Q: The target is a polyhydroxyalkanoic acid system protein from Gammaproteobacteria.

Target sequence: MIRGRLMSHIQIRRHHNMDEVHLRTMTEELGQKLKAKFGGEYHLEENIVHYTYHSADAKVSFNETTVSVDVKLGLLMMAFKGMIESEVNNYLDEHVT

Starting minibinder: SRPAMLRQLEDDLMVDLFKKESKKAVKAEREVLRKIRKVEASGKGEAQKEKEIDKIIDAGEKVFREIQEEFDRKGREIRRYVRSLA

The two are predicted to dock like this:
Amino acid sequence: MIRGRLMSHIQIRRHHNMDEVHLRTMTEELGQKLKAKFGGEYHLEENIVHYTYHSADAKVSFNETTVSVDVKLGLLMMAFKGMIESEVNNYLDEHVT
Amino acid sequence: SRPAMLRQLEDDLMVDLFKKESKKAVKAEREVLRKIRKVEASGKGEAQKEKEIDKIIDAGEKVFREIQEEFDRKGREIRRYVRSLA
């Protein structure tokens, strides 16, 4: 109820025909680019990059068929939801085949 | 090349805009959370707390919407400016 009013979510899923090496490279480069461009922090797990910038928490993951982007937006970052969603879609359009 | 230089200029201006607007949003979020914590720490009943917190969130959402609108407007101005240089 009130907690739902303090958060918003972006969920994007894309089918891919990429191999694991290509995907891992893509996700590692994404974390590096986000930190270089905006700041914040990221850390990598085998199939996941986690990125934090202020009250935004982003998780980019993949499996054999799908690249998944899940962004939790706290109150601060809700102001930028549309921009973030557009940038994520543009990035996936460019890099996921 | 000129197209690559213009894309870089647009990106730089948009990042600068985003960082400036993010700072405004941080200040607004800090105020919203401070007010909520004050209500939570009060001796009021739970129904009254919920009502007051809803009002605080409503006011905060308006401020964040205004920041979003400003960001979108200034972003359009930046893109228009860069396009005019092409």
């Amino acid at each position: 109820m009130i907690r739902g009013r303090l958060m918003s979510h972006i969920q994007i899923r894309r089918h891919h025909n990429m191999d694991e090496v290509h995907l891992r490279t893509m996700t590692e480069e994404l974390g590096q680019k986000l930190k270089a461009k905006f700041g914040g922090e990221y850390h990598l797990e085998e199939n996941i990059v986690h990125y934090t910038y202020h009250s935004a928490d982003a998780k980019v993951s993949f499996n054999e068929t799908t690249v998944s982007v899940d962004v939790k937006l706290g109150l601060l970052m809700m102001a930028f939801k549309g921009m973030i969603e557009s940038e994520v879609n543009n990035y996936l359009d460019e890099h996921v085949t | 090349s000129r197209p690559a230089m213009l894309r870089q200029l647009e990106d730089d201006l948009m990042v600068d805009l985003f960082k400036k607007e993010s700072k405004k949003a941080v200040k607004a979020e800090r105020e919203v959370l401070r007010k909520i914590r004050k209500v939570e720490a009060s001796g009021k009943g739970e129904a009254q707390k919920e009502k007051e917190i809803d009002k605080i969130i409503d006011a905060g959402e308006k401020v964040f919407r205004e920041i979003q609108e400003e960001f979108d407007r200034k972003g359009r101005e930046i893109r228009r400016y860069v396009r005019s240089l092409a």

All structures and binding outcomes here are computed predictions, not measurements.

Is it correct to say that the S22A/V26N mutant outperforms the starting design?

A: Yes, it is predicted to bind better and becomes the running best. Binder Ser22 rests against target Phe80, whereas Ala22 meets target Tyr53 and Met77, plausible partners for a nonpolar methyl group. Asn26 keeps valine's contact with target His54 but loses Leu76, and binder Glu29 gains a hydrogen bond to target Ser55. Either mutation could be responsible.

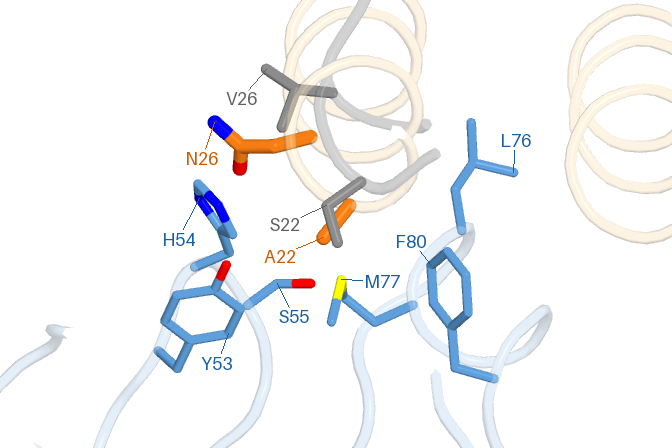
S22A/V26N near target Tyr53, His54, Met77 and Phe80, with old side chains gray, new ones orange and target residues blue. In every panel, a dashed line is a polar contact in that particular model; the text follows the consensus of the predictions, so the two can differ.

Q: Would you expect V15F to help the binder engage the target?

A: No, I would expect it to hinder engagement. Val15, on the binder's first helix, lies against target Lys37 and Phe38. The mutant has no reliable pose, so crowding by the larger ring is only a guess.

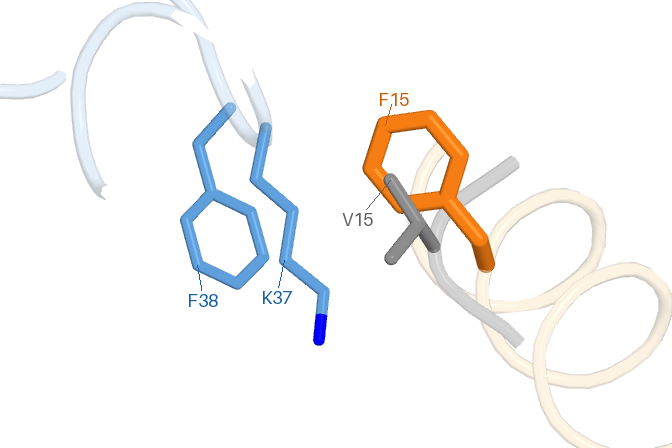
V15F beside target Lys37 and Phe38.

Q: Does F18N/I57L improve complementarity at the interface?

A: No, predicted binding worsens sharply. Binder Phe18 nestles among target Phe38, Tyr53, Phe80 and Met83, while Ile57, on the binder's second helix, touches target Arg5 and Leu6. The new arrangement is uncertain. A small polar amide probably suits Phe18's hydrophobic surroundings poorly, though I57L may contribute.

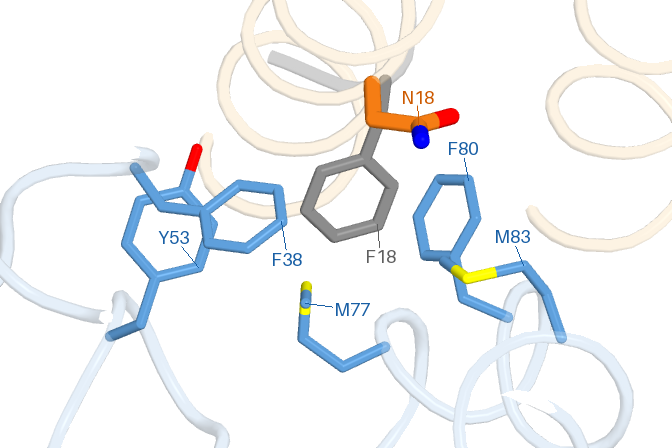
F18N laid onto the earlier pose, among target Phe38, Tyr53, Phe80 and Met83.

Q: Does D11Y/K19Q outperform the running best?

A: No, it is predicted to underperform. Binder Asp11 forms a salt bridge with target Lys37, and binder Lys19 leans on target Phe38. Neither replacement can be placed with confidence, but neutral tyrosine cannot preserve the charge pair, which may matter.

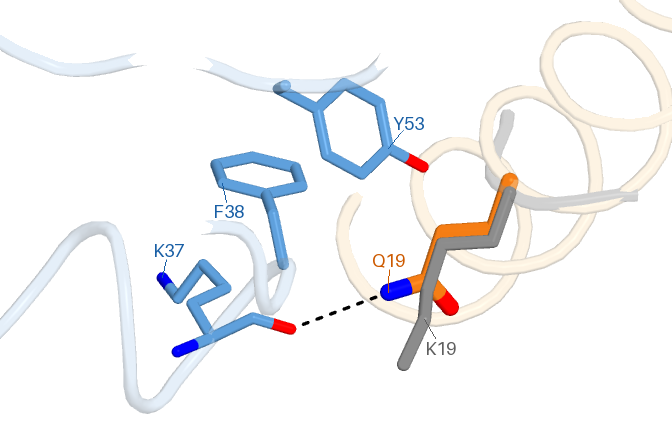
K19Q near target Lys37, Phe38 and Tyr53.

Q: Should A28V/D54W help engagement?

A: No, it is expected to weaken binding. Binder Ala28 only grazes target Leu76, while binder Asp54 pairs with the positive charge of target Arg5. Losing that salt bridge is a plausible cost, although the mutant's geometry is unresolved.

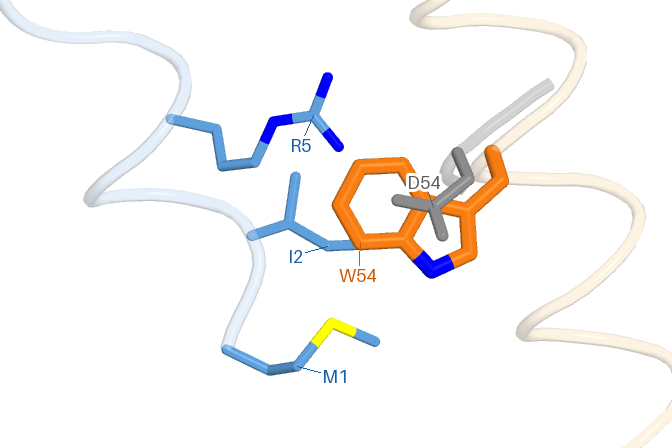
D54W near target Met1, Ile2 and Arg5.

Q: Does F18N/I67W make for a better fit?

A: No, computed binding is far worse, with no dependable pose. Binder Ile67 just brushes target Phe80, whereas binder Phe18 sits within the target's aromatic cluster. Two large losses now share F18N, which suggests the ring matters without isolating it.

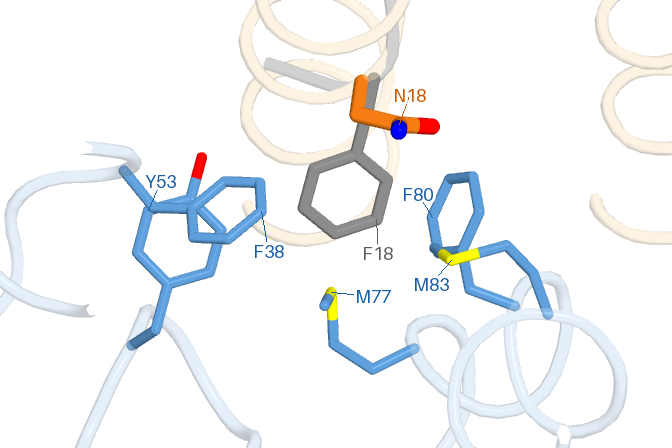
F18N superimposed on the earlier pose, with target Phe38, Tyr53, Met77 and Phe80.

Q: Is it fair to say Q68R/R83K beats the running best?

A: Yes, it is predicted to bind better, and both mutations carry forward. Binder Gln68 scarcely reaches target Ala79. The longer arginine donates a hydrogen bond to that residue's backbone and lies against both it and target Phe80. Binder position 83 has no lasting target contact before or after, so Arg68 is the likelier contributor, though it is not tested alone.

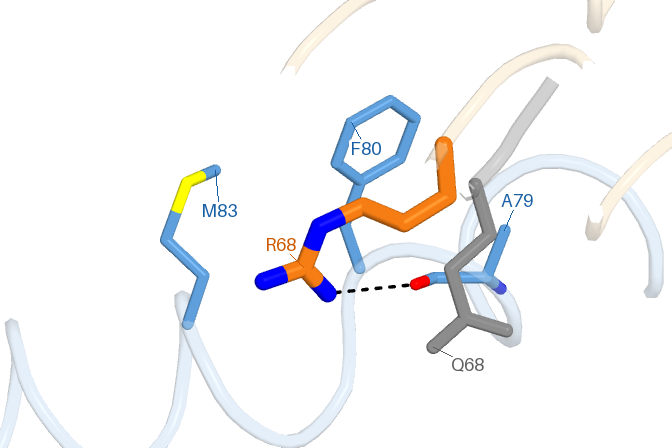
Q68R beside target Ala79, Phe80 and Met83.

Q: Would you expect E21M/D54Q to help?

A: No, I would expect weaker engagement. Binder Met21 settles against target Phe80, which glutamate hardly reaches. However, binder Gln54 offers target Arg5 a hydrogen bond without aspartate's salt bridge, and binder Asp58 loses its bridge to Arg5 too. The lost charge pairing may outweigh the added packing.

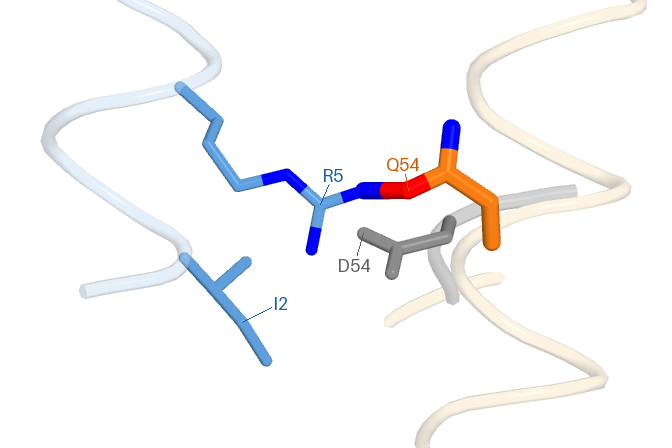
D54Q near target Ile2 and Arg5.

Q: Does the reversion A22S improve complementarity?

A: No, modelled binding worsens. Both side chains touch target Tyr53, so the contacts do not explain it. Alanine's stronger helix preference, or the cost of burying a hydroxyl, might.

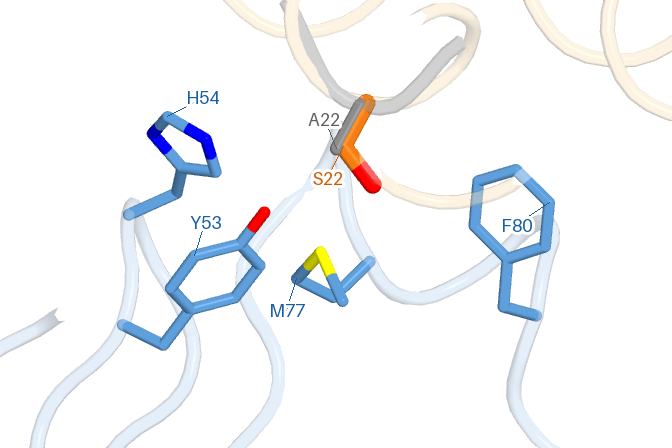
A22S among target Tyr53, His54, Met77 and Phe80.

Q: Does N26F/R68Q outperform the running best?

A: No, it is predicted to fall far behind. Binder Phe26 touches target His54 and Leu76 as asparagine does, while binder Gln68 gives up the hydrogen bond to target Ala79 and the contact with Phe80. Packing shifts along the binder's first helix, and its Glu29 loses the bond to target Ser55. Both mutations may contribute.

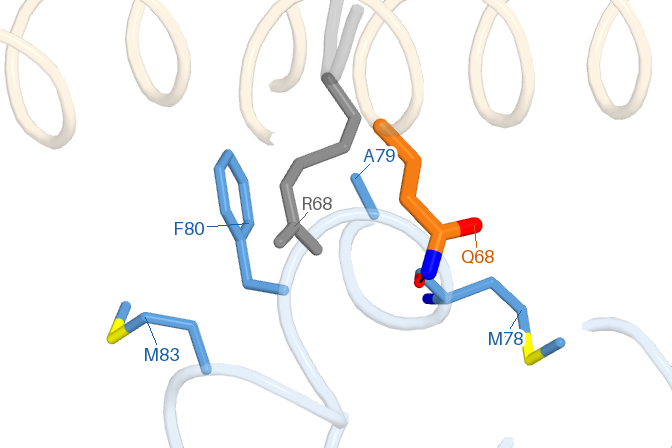
R68Q beside target Met78, Ala79 and Phe80.

Q: Would K23A/A25K help the binder engage?

A: No, it is expected to hinder binding severely. Binder Lys23 only skims target His54, and binder Ala25 sits against target Leu76. A long, charged lysine may fit badly beside that leucine, but there is no trustworthy pose to confirm it.

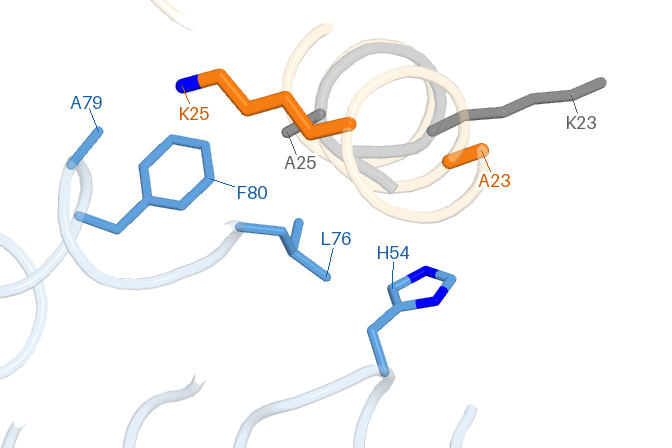
K23A/A25K near target His54, Leu76 and Phe80.

Q: Does I67L improve the interface?

A: Yes, predicted binding improves, making this the running best. Binder residue 67 merely trades a glancing contact with target Phe80 for one with Ala79. Elsewhere, binder Glu21 and Ala25 gain target Phe80, and binder Ala22 regains target Met77, while some contacts with target Leu75 and Leu76 disappear. The benefit may come indirectly, through repacking.

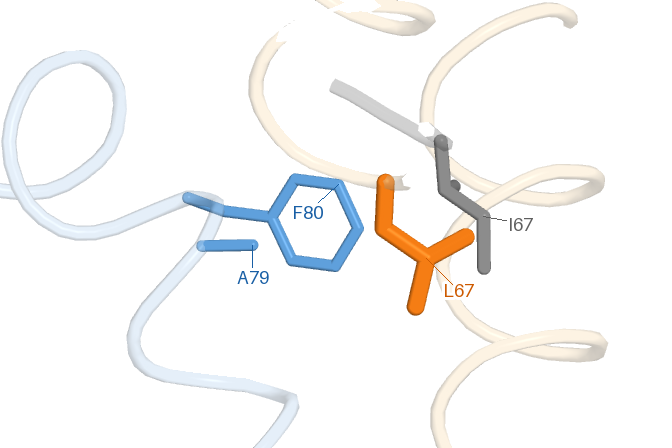
I67L near target Ala79 and Phe80.

Q: Is it correct that A25L/E50D outperforms the running best?

A: No, it underperforms in the predictions. Binder Leu25 keeps alanine's partners, target Leu76 and Phe80, and binder Asp50 meets target Ile2 where glutamate grazes Met1. The binder gains contacts with target Leu75 and the Ala79 backbone, but its Glu21, Ala22 and Glu29 lose target Phe80, Met77 and Gly74, respectively. This mixed exchange offers no clear explanation.

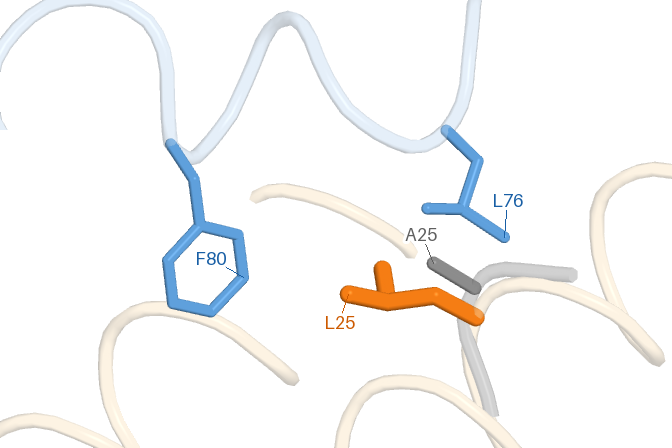
A25L beside target Leu76 and Phe80.

Q: Would you expect K19H/E50P to aid engagement?

A: No, I would expect much weaker binding. Binder His19 keeps lysine's contact with target Phe38, adds Tyr53, and hydrogen-bonds to that tyrosine and the target backbone at Lys37 and Phe38. Binder Pro50 loses a faint contact with target Met1, and binder Glu29 slips off target Leu75. The contacts hardly explain so large a loss; proline may disrupt the second helix.

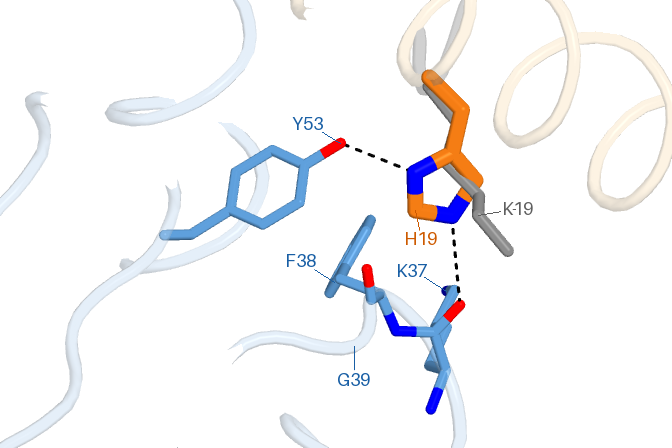
K19H among target Lys37, Phe38 and Tyr53.

Q: Does N26L/F71L improve complementarity?

A: No, computed binding worsens greatly. Binder residue 26 moves from target His54 to Leu76. Binder Leu71 still touches target Phe80 and Met83, but without an aromatic face. Either change could be costly, and added packing on target Leu75 and Ile2 apparently fails to compensate.

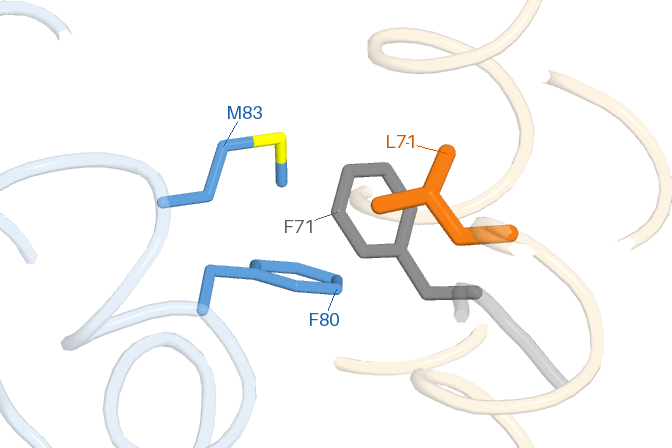
F71L beside target Phe80 and Met83.

Q: Does K19L/A22Q beat the running best?

A: No, it is predicted to do far worse. Binder Lys19 rests on target Phe38, and binder Ala22 tucks against target Tyr53 and Met77. Glutamine may be too large for alanine's space, but the pose is uncertain and K19L could share the blame.

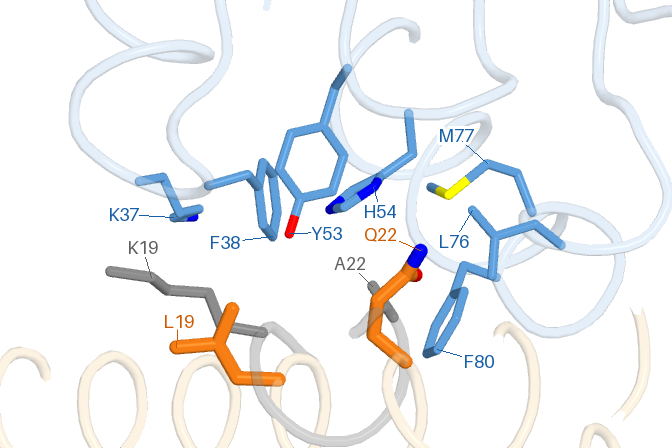
K19L/A22Q near target Phe38, Tyr53 and Met77.

Q: Would you expect F64R to help?

A: Yes, it is predicted to help greatly and becomes the running best. Binder Phe64 contacts target Met78 and Ala79; arginine keeps both and adds Leu75. Binder Ala28 also closes onto target Leu76. No new salt bridge appears, so arginine's flexible stem may follow this nonpolar surface while its charged tip stays in water.

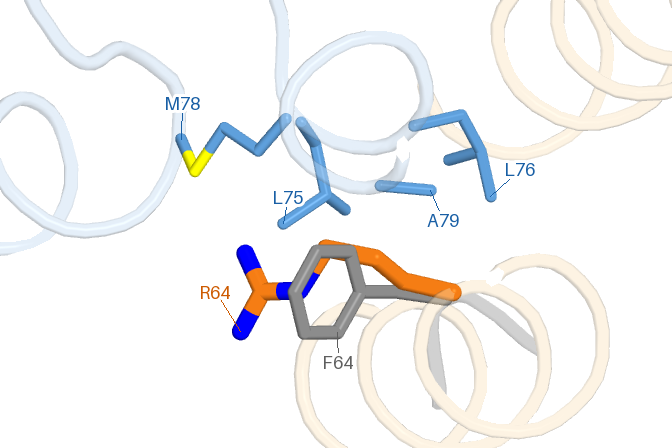
F64R beside target Leu75, Leu76, Met78 and Ala79.

Q: Does A22S/R64P improve the fit?

A: No, modelled binding drops steeply. Binder Ser22 retains target Tyr53 and Met77, while binder Pro64 swaps target Met78 for Leu76, and binder Ala25 loses target Phe80. Serine is already unfavorable alone, and proline, lacking a backbone NH, probably strains the helix as well.

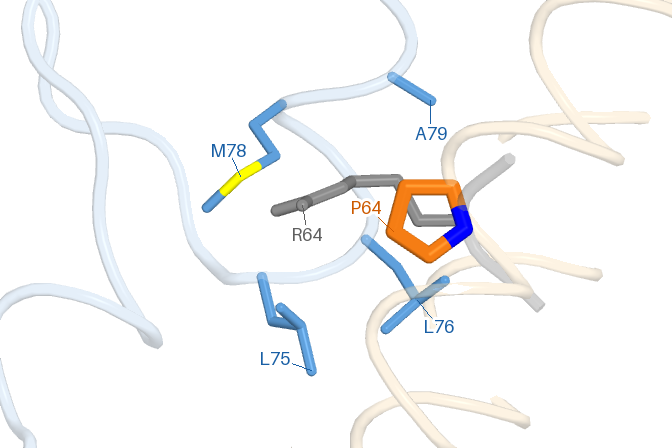
R64P beside target Leu75, Leu76, Met78 and Ala79.

Q: Which design is best overall?

A: The one carrying S22A/V26N/F64R/I67L/Q68R/R83K. It is predicted to bind far better than the starting design, with a confidently modelled interface.

Final sequence: SRPAMLRQLEDDLMVDLFKKEAKKANKAEREVLRKIRKVEASGKGEAQKEKEIDKIIDAGEKVRRELREEFDRKGREIRRYVKSLA

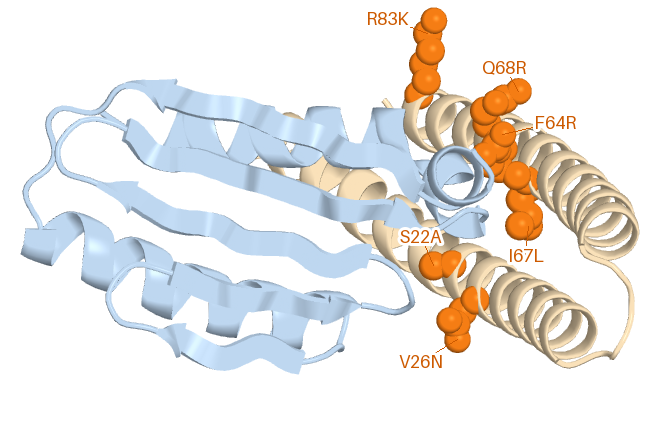
The final complex, with the target pale blue, the binder pale orange and side chains that differ from the start as orange spheres.

Q: What does this target want from a binder?

A: The predictions favor aromatic rings at binder positions 18 and 71, both against target Phe80 and Met83, with the first also reaching Phe38, Tyr53 and Met77. Nearby they favor compact binder residues: Val15, Ala22 and Ala25. Binder Asn26 meets target His54, and binder Glu29 hydrogen-bonds to target Ser55 and the backbone of Leu75 and Leu76.

On the binder's second helix, they favor leucine at 67 and long arginines at 64 and 68, around target Ala79. The binder's acidic Asp54, Asp58 and Glu61 surround target Arg5, while its nonpolar Ile57 covers target Ile2 and Leu6.

They disfavor removing those aromatic rings, enlarging the compact positions, neutralizing binder Asp54 and putting proline in a helix. Only the preferences at binder positions 15, 22, 64 and 67 rest on single mutations; the others are inferred from paired mutations or modelled contacts.